Substitutions in a minibinder against low molecular weight phosphotyrosine protein phosphatase

The starting design is a 74-residue helical minibinder that lays its first two helices across surface loops of low molecular weight phosphotyrosine protein phosphatase. All structures and outcomes described here are computed predictions, plausible but untested by experiment.

Target sequence: MAQGSGKSVLFVCLGNICRSPIAEAVFRKLVTDAGTSKEWSIDSAATSDWNVGSSPDSRALKCLKSHGIETAHRAQQITRDDFLSYDYILCMDESNLRDLKRKGSQVQNSKAKIELLGSYDPQKKLIIEDPYYGRDEDFETVYQQCIRCCKSFLERT

Starting design: QKVKPLSKEEFERAYKNFTKDFNHFKKNGSPHLEQFKEMLRKYIKKNEERLKQNPNDEYTKVLLKLVKGKLKGL

Folding the sequences together gives this model.
């Protein structure tokens, strides 16, 4: 981790197998392509423990691969230390945001800015909806939202 | 554009995932129960809207009946 000289972002959704792994992989690719990957600490996590240890959903992996992106991410649950370690915690929907703000309020001296990733979308699609029970095309929708949001986020930081 | 009806493969995957998750919450009383319920309400709203655009999507009708019925029991 680049201490004192870099920035850090944690992407968060409920299960850490569909949305936040896509956001993480997209952002890592963007900073790598920009030549600035060493300036960033990047990870993703879940609010729940449902899928801890699992690989991303096969539909998420297929979606990312169709865009030339791979990931070896394993689902993990957000910890109290994450609120102290990350500059930004970017989540997907209102339920994530409420849970994270509650958890963060219980951490003394939390530094993390807890925001919706969708608040960065120039198309103003504020919510990145959970595709888990949905159609395969819903994963592409998530991917396109993550691309727009992560590009905007990177430009503003 | 028009929302495509669920394919058989998409239906079977969703049915399996819903069944697994309902059994989990029935069994465990998870601390994330309210998040799960909120996810189900969003699913219902979204797919009721999709059915207005494609009322012959029988697989989505079946999933909606399942989800609405099971939500009442949580």
């Amino acid at each position: 981790m680049a201490q004192g000289s870099g920035k850090s972002v944690l992407f968060v959704c409920l299960g850490n197998i569909c949305r936040s792994p896509i956001a993480e992989a997209v952002f890592r690719k963007l900073v790598t392509d920009a030549g600035t990957s060493k300036e960033w600490s990047i990870d993703s996590a879940a609010t729940s423990d449902w899928n801890v240890g699992s690989s991303p959903d096969s539909r998420a992996l297929k979606c990312l691969k169709s865009h030339g992106i791979e990931t070896a991410h394993r689902a993990q649950q957000i910890t109290r230390d994450d609120f102290l370690s990350y500059d930004y915690i970017l989540c997907m929907d209102e339920s994530n945001l409420r849970d994270l703000k509650r958890k963060g309020s219980q951490v003394q001296n939390s530094k993390a800015k807890i925001e919706l990733l969708g608040s960065y979308d120039p198309q103003k699609k504020l919510i990145i909806e959970d595709p888990y029970y949905g159609r395969d095309e819903d994963f592409e929708t998530v991917y396109q939202q993550c691309i727009r949001c992560c590009k905007s986020f990177l430009e503003r930081t | 554009q028009k929302v495509k009806p669920l394919s058989k493969e998409e239906f079977e995957r969703a049915y399996k995932n819903f069944t697994k998750d309902f059994n989990h919450f029935k069994k465990n009383g998870s601390p994330h129960l309210e998040q799960f319920k909120e996810m189900l309400r969003k699913y219902i709203k979204k797919n009721e809207e999709r059915l207005k655009q494609n009322p012959n999507d029988e697989y989505t009708k079946v999933l909606l009946k399942l989800v609405k019925g099971k939500l009442k029991g949580l």

Binder Phe18, Phe25, Phe36, Met39 and Tyr43 form a largely nonpolar surface against target Trp50 and Tyr133. Target Arg135 lies among binder Lys4, Leu6, Glu10, Asp57 and Thr60, while salt bridges link the binder to target Arg98, Glu129, Asp136 and Asp138. Each variant is made from, and compared with, the best design so far, called the incumbent.

The first variant, A14T with H32M, outperforms the starting design in silico. In binder helix 1, Ala14 only grazes target Tyr133, whereas the larger threonine rests against it. In helix 2, methionine keeps the histidine's contacts with target Ser48 and Trp50. Fuller coverage of the tyrosine may explain the gain, although neither substitution is tested alone. Both are carried forward.

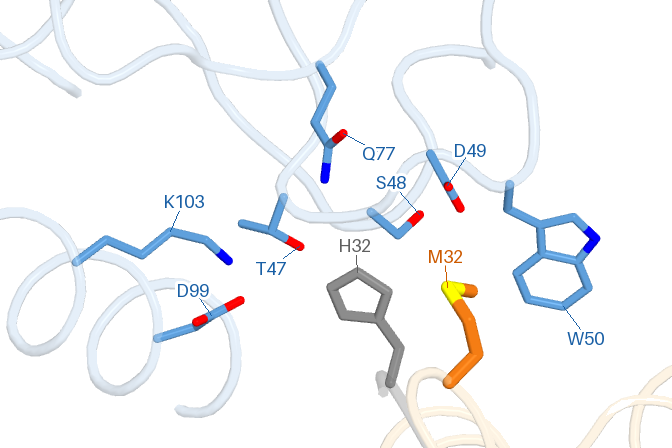
H32M is shown near target Ser48 and Trp50, with the old side chain gray, the new one orange and target residues blue. Dashes in these pictures mark polar contacts in a single prediction; a bond that most other predictions lack is treated as absent in the text.

E10D with E38A gives a predicted loss. In binder helix 1, Glu10 hydrogen-bonds to the backbone of target Asp136, and the shorter aspartate loses that bond while remaining near the like charge. Alanine in helix 2 removes the salt bridge from binder Glu38 to target Arg98. Bridges to target Asp136 and Glu129 also disappear, suggesting a wider loosening of the polar contacts.

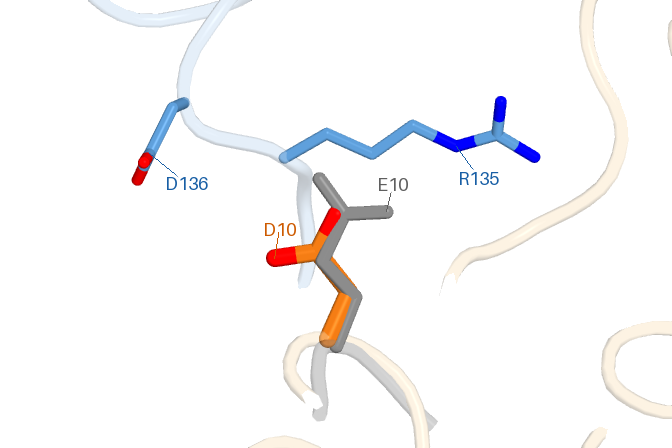
E10D is shown with target Arg135 and Asp136.

With F36N and K42R, both in helix 2, computed binding goes down sharply. Binder Phe36 lies against target Trp50 and Tyr133, but asparagine reaches neither and merely brushes target Leu14. Binder Arg42 keeps the lysine's salt bridge to target Asp93 and adds one to Glu129. The extra charge pairing apparently cannot make up for the missing aromatic ring.

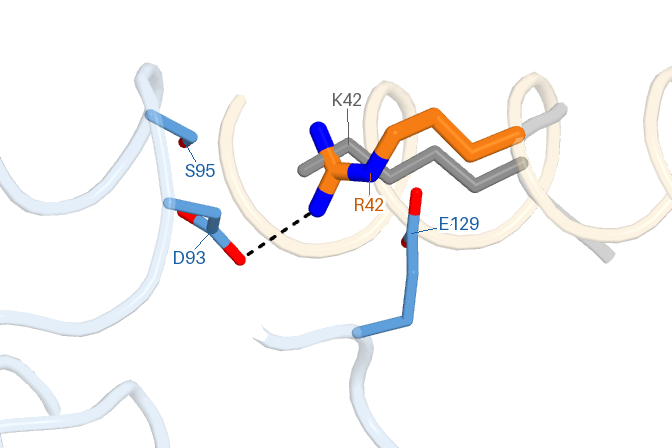
K42R is shown with target Asp93, Ser95 and Glu129.

Pairing L6V with F36M produces a large predicted loss. In the binder's N-terminal loop, Leu6 supports target Arg135, which the shorter valine scarcely reaches. Binder Met36 retains only a trace of the phenylalanine's contact with target Trp50 and Tyr133. Both replacements are nonpolar, so size and shape probably matter here as well as hydrophobicity.

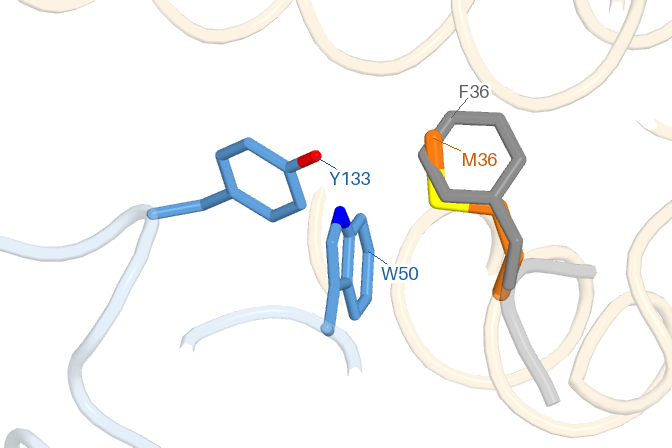
F36M is shown with target Trp50 and Tyr133.

The variant carrying V3F and N47L strongly underperforms in silico. Position 3 of the binder loop has only marginal contact with target Arg135 before and after, and leucine in helix 2 loses the asparagine's faint contact with that arginine. These small changes do not explain the result. An indirect effect is possible, since binder Glu10 trades its hydrogen bond to the target Asp136 backbone for a salt bridge with Arg135.

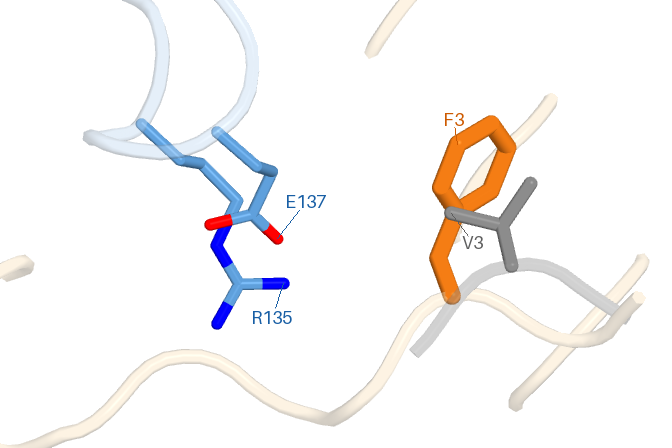
V3F is shown with target Arg135 and Glu137.

Predicted binding is greatly reduced by E10M with K46L. In the incumbent, binder Glu10 engages target Arg135 and Asp136, and binder Lys46 in helix 2 pairs with target Glu129. Nonpolar side chains cannot supply the same polar bonds, but the variant's placement on the target is too uncertain for its contacts to be interpreted.

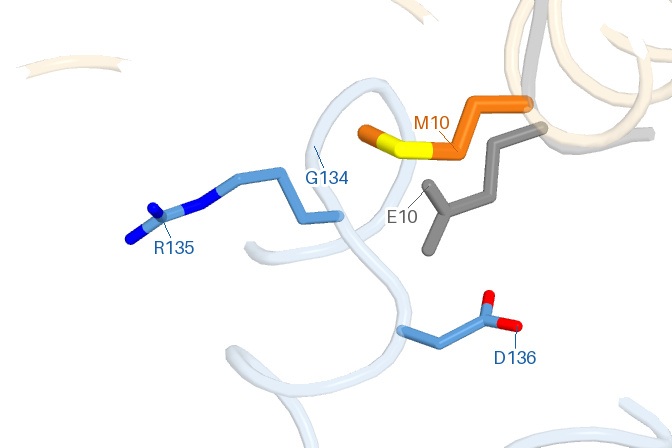
E10M is shown with target Gly134, Arg135 and Asp136.

M32Y with K46I yields a predicted gain. Binder Tyr32 keeps the contact with target Ser48, exchanges Trp50 for Asp49 and hydrogen-bonds to target Gln77. Binder Ile46 rests against target Glu129 where lysine formed a salt bridge, and binder Lys42 takes over that bridge, leaving target Asp93. This handover may make the charge at position 46 dispensable. The variant becomes the incumbent.

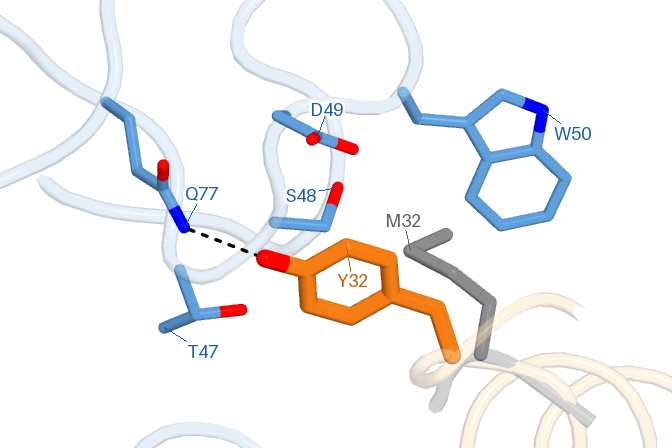
M32Y is shown with target Ser48, Asp49, Trp50 and Gln77.

E10H and R13Y, both in helix 1, send computed binding far down. Binder His10 bonds to the backbone of target Gly134 instead of Asp136. Binder Tyr13 removes a like-charge pairing with target Arg59 and hydrogen-bonds to target Asp57, but gives up the arginine's salt bridge to target Asp136. Releasing that aspartate may outweigh the new bonds, although links to target Gln77 and Arg98 are lost too.

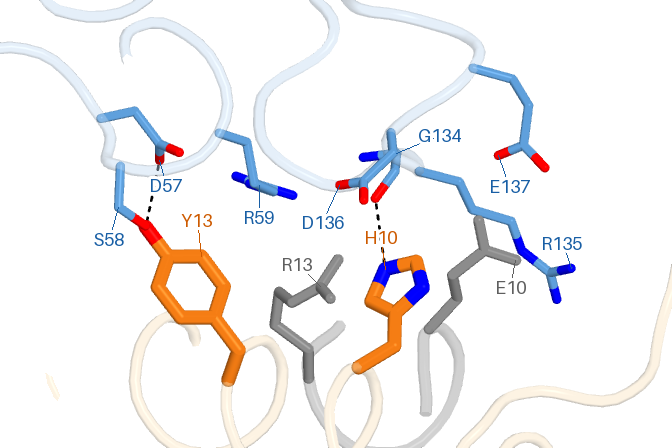
R13Y and E10H are shown with target Asp57, Arg59, Gly134, Arg135 and Asp136.

Combining F18W with D57E brings a large predicted loss. Tryptophan in binder helix 1 contacts target Tyr133, as phenylalanine does. In the loop before helix 3, binder Asp57 forms a salt bridge with target Arg135, whereas the longer glutamate finds no stable partner on the target. Binder Gln35 and Met39 also lose contact with target Leu14 and Trp50, respectively, so both the broken bridge and the bulkier ring may contribute.

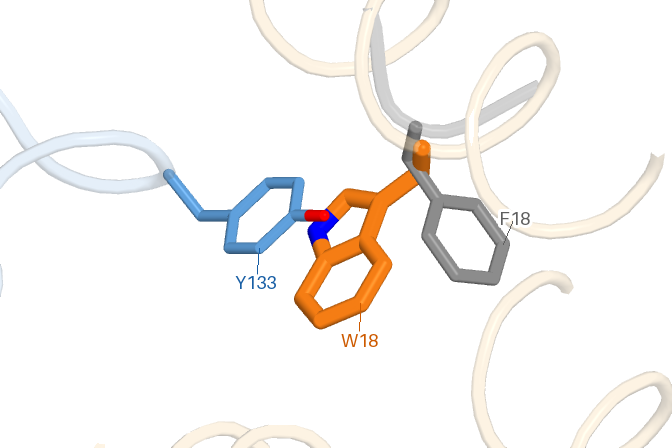
F18W is shown with target Tyr133.

With Y32D and L40M in helix 2, predicted binding is improved. Binder Asp32 gives up the tyrosine's bond to target Gln77 but touches and hydrogen-bonds to target Trp50, despite the nearby negative charge of target Asp49. Binder Met40 loses the leucine's slight contact with target Tyr133. Meanwhile, binder Gln35 reaches target Trp50 and binder Met39 regains target Leu14. A carboxylate suits the tryptophan's ring NH, and closer engagement of this patch plausibly explains the gain. Both substitutions enter the incumbent.

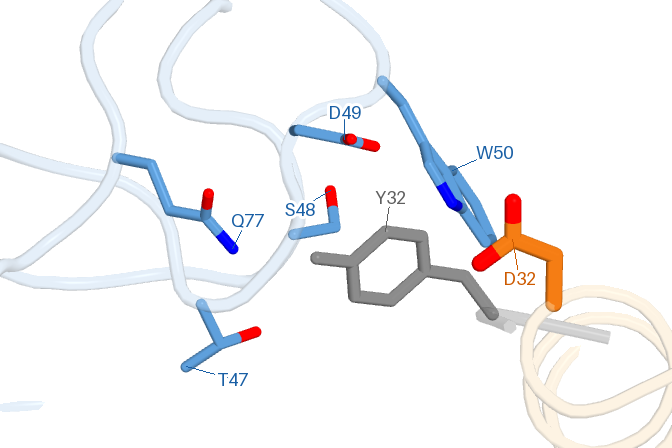
Y32D is shown with target Asp49, Trp50 and Gln77.

K4A with Q35V leaves predicted binding essentially unchanged. Binder Ala4 loses the lysine's contact with target Glu137 but keeps the hydrogen bond to target Arg135, which is made through the binder backbone. In helix 2, binder Val35 still meets target Leu14 and Trp50, without the glutamine's bond to Ser95. The lost contacts appear to contribute little, and the incumbent is retained.

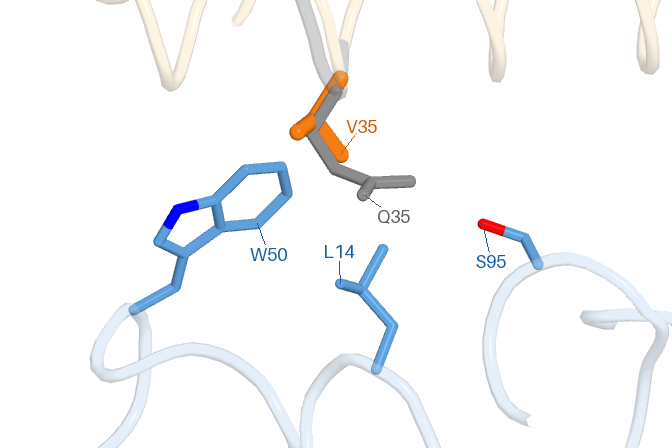
Q35V is shown with target Leu14, Trp50 and Ser95.

T14A with I46K, which restores two starting residues, underperforms in silico by a wide margin. Binder Ala14 again makes only glancing contact with target Tyr133. Binder Lys46 hardly reaches target Glu129, which isoleucine rests against, and binder Lys42 loses its bridge to that glutamate. The result supports Thr14 and Ile46 as a pair without separating their contributions.

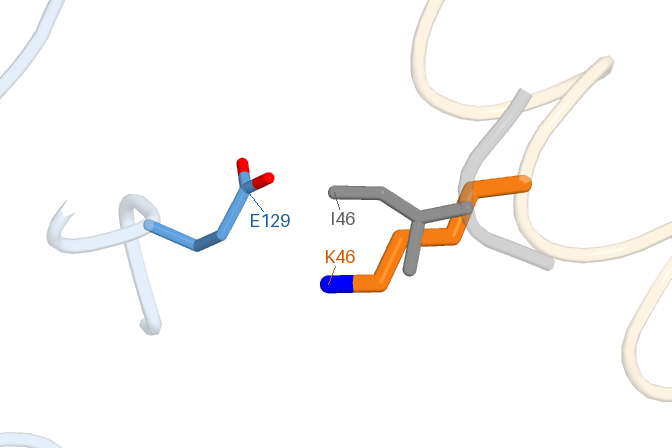
I46K is shown with target Glu129.

Computed binding goes down with K4Q and E38R. Like alanine before it, binder Gln4 keeps the backbone bond to target Arg135 and loses Glu137. Binder Glu38 bonds to target Ser95 and pairs with Arg98, but arginine holds no lasting target contact. Given the earlier tolerance at position 4, reversing the charge opposite a target arginine is the likelier cause.

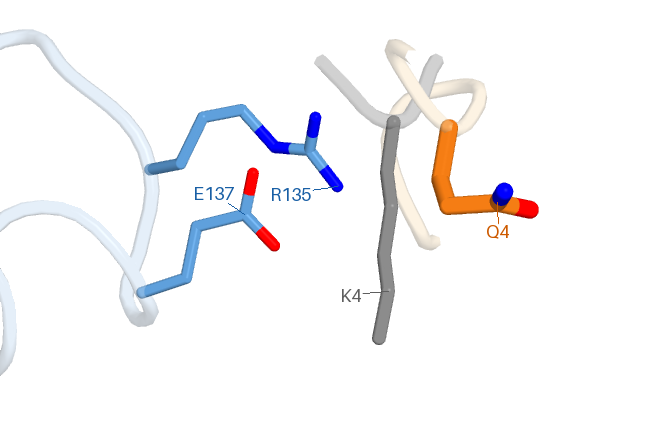
K4Q is shown with target Arg135 and Glu137.

P5E and L6Y, neighbors in the N-terminal loop, give a predicted loss. Binder position 5 stays at the fringe of target Arg135. Binder Tyr6 keeps the leucine's contact with that arginine, adds target Gly134 and hydrogen-bonds to the target Tyr133 backbone. The contacts do not account for the loss, though removing proline may leave the loop more flexible.

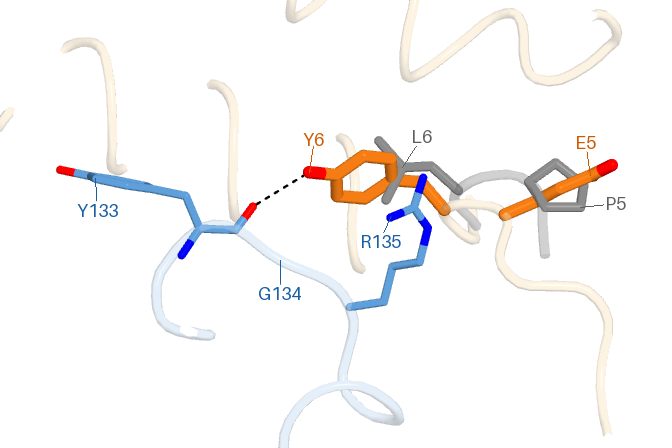
L6Y and P5E are shown with target Tyr133, Gly134 and Arg135.

R13Q with D57E greatly reduces predicted binding. Binder Gln13 loses both the arginine's contact with target Arg59 and its salt bridge to Asp136, and binder Glu10 no longer rests against that aspartate. Here binder Glu57 preserves the bridge to target Arg135. This points toward position 13, but both variants containing D57E fare poorly, so a cost from the longer acid remains possible.

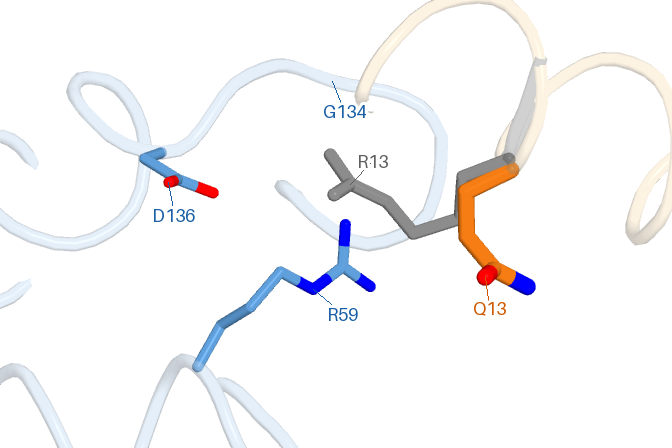
R13Q is shown with target Arg59, Gly134 and Asp136.

For L6A with D21A, computed binding falls steeply. Binder Ala6 retains little of the leucine's contact with target Arg135. In helix 1, binder Ala21 touches target Trp50 but cannot replace the aspartate's hydrogen bond to target Tyr133. Binder Glu10 and Arg13 also lose their bonds to target Asp136. Glu10 shifts similarly in the L6V variant, suggesting that leucine helps organize this region.

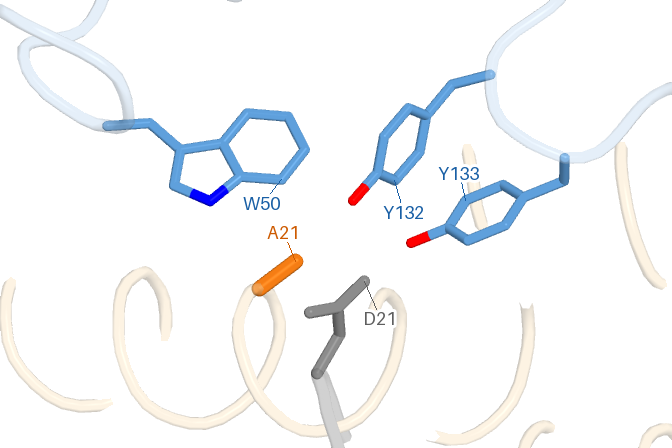
D21A is shown with target Trp50, Tyr132 and Tyr133.

K2Y with I46F results in a large predicted loss. In the N-terminal loop, binder Tyr2 skims target Arg135, where lysine has no persistent contact. Binder Phe46 meets target Arg135 instead of Glu129, and the binder shifts on the target, separating its Lys4 and Leu6 from that arginine. The phenyl ring may be too large for the space isoleucine occupies.

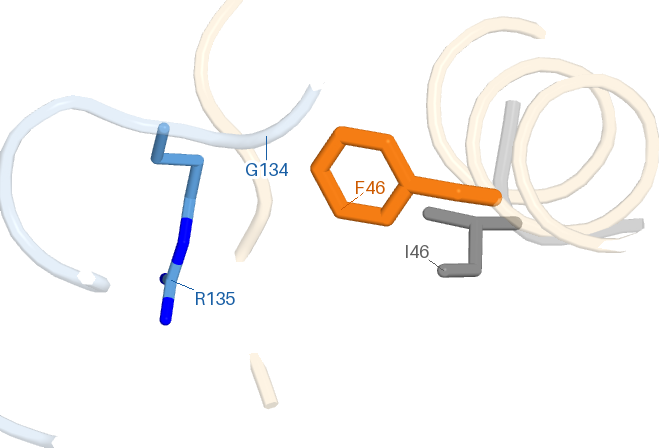
I46F is shown with target Gly134 and Arg135, with the old binder overlaid on the new pose.

The best design overall is the incumbent established by Y32D and L40M, which differs from the start by A14T, H32D, L40M and K46I. It far outperforms the starting design in silico, and its interface is predicted with confidence.

Final design: QKVKPLSKEEFERTYKNFTKDFNHFKKNGSPDLEQFKEMMRKYIKINEERLKQNPNDEYTKVLLKLVKGKLKGL

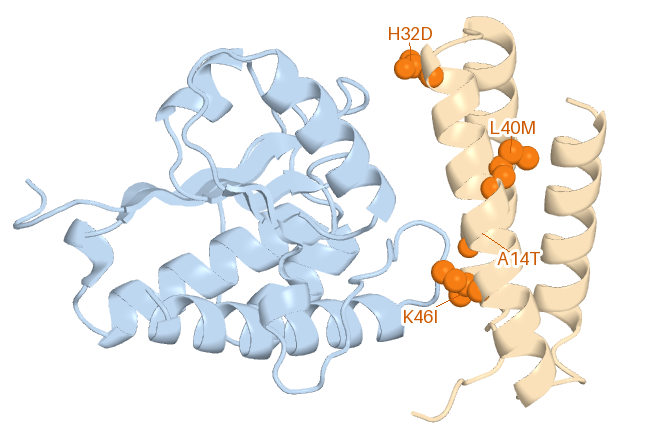
The final complex is shown with the target pale blue, the binder pale orange and side chains that differ from the start as orange spheres.

The predictions favor a binder that covers target Leu14, Trp50 and Tyr133 with closely fitting side chains. Binder Phe18, Phe25, Phe36, Met39 and Tyr43 supply the nonpolar surface, Thr14 adds modest bulk against the tyrosine, and Asp21 and Asp32 accept hydrogen bonds from the two aromatic residues. Around target Arg135 and Asp136, the predictions favor binder leucine at 6, glutamate at 10, arginine at 13 and aspartate at 57, supported by Thr60 and the backbone at 4. Along binder helix 2, they favor an acid at 38 facing target Arg98, with Lys42 and a compact nonpolar Ile46 beside target Glu129.

Binder positions 4 and 35 appear to tolerate smaller side chains. Predicted losses accompany shortening binder Leu6 or Glu10, replacing the Phe36 ring, removing the native charge at 13, 21 or 38, lengthening Asp57, and placing larger aromatic residues at 6, 18 or 46. Because the substitutions come in pairs, each of these single-position preferences remains an inference.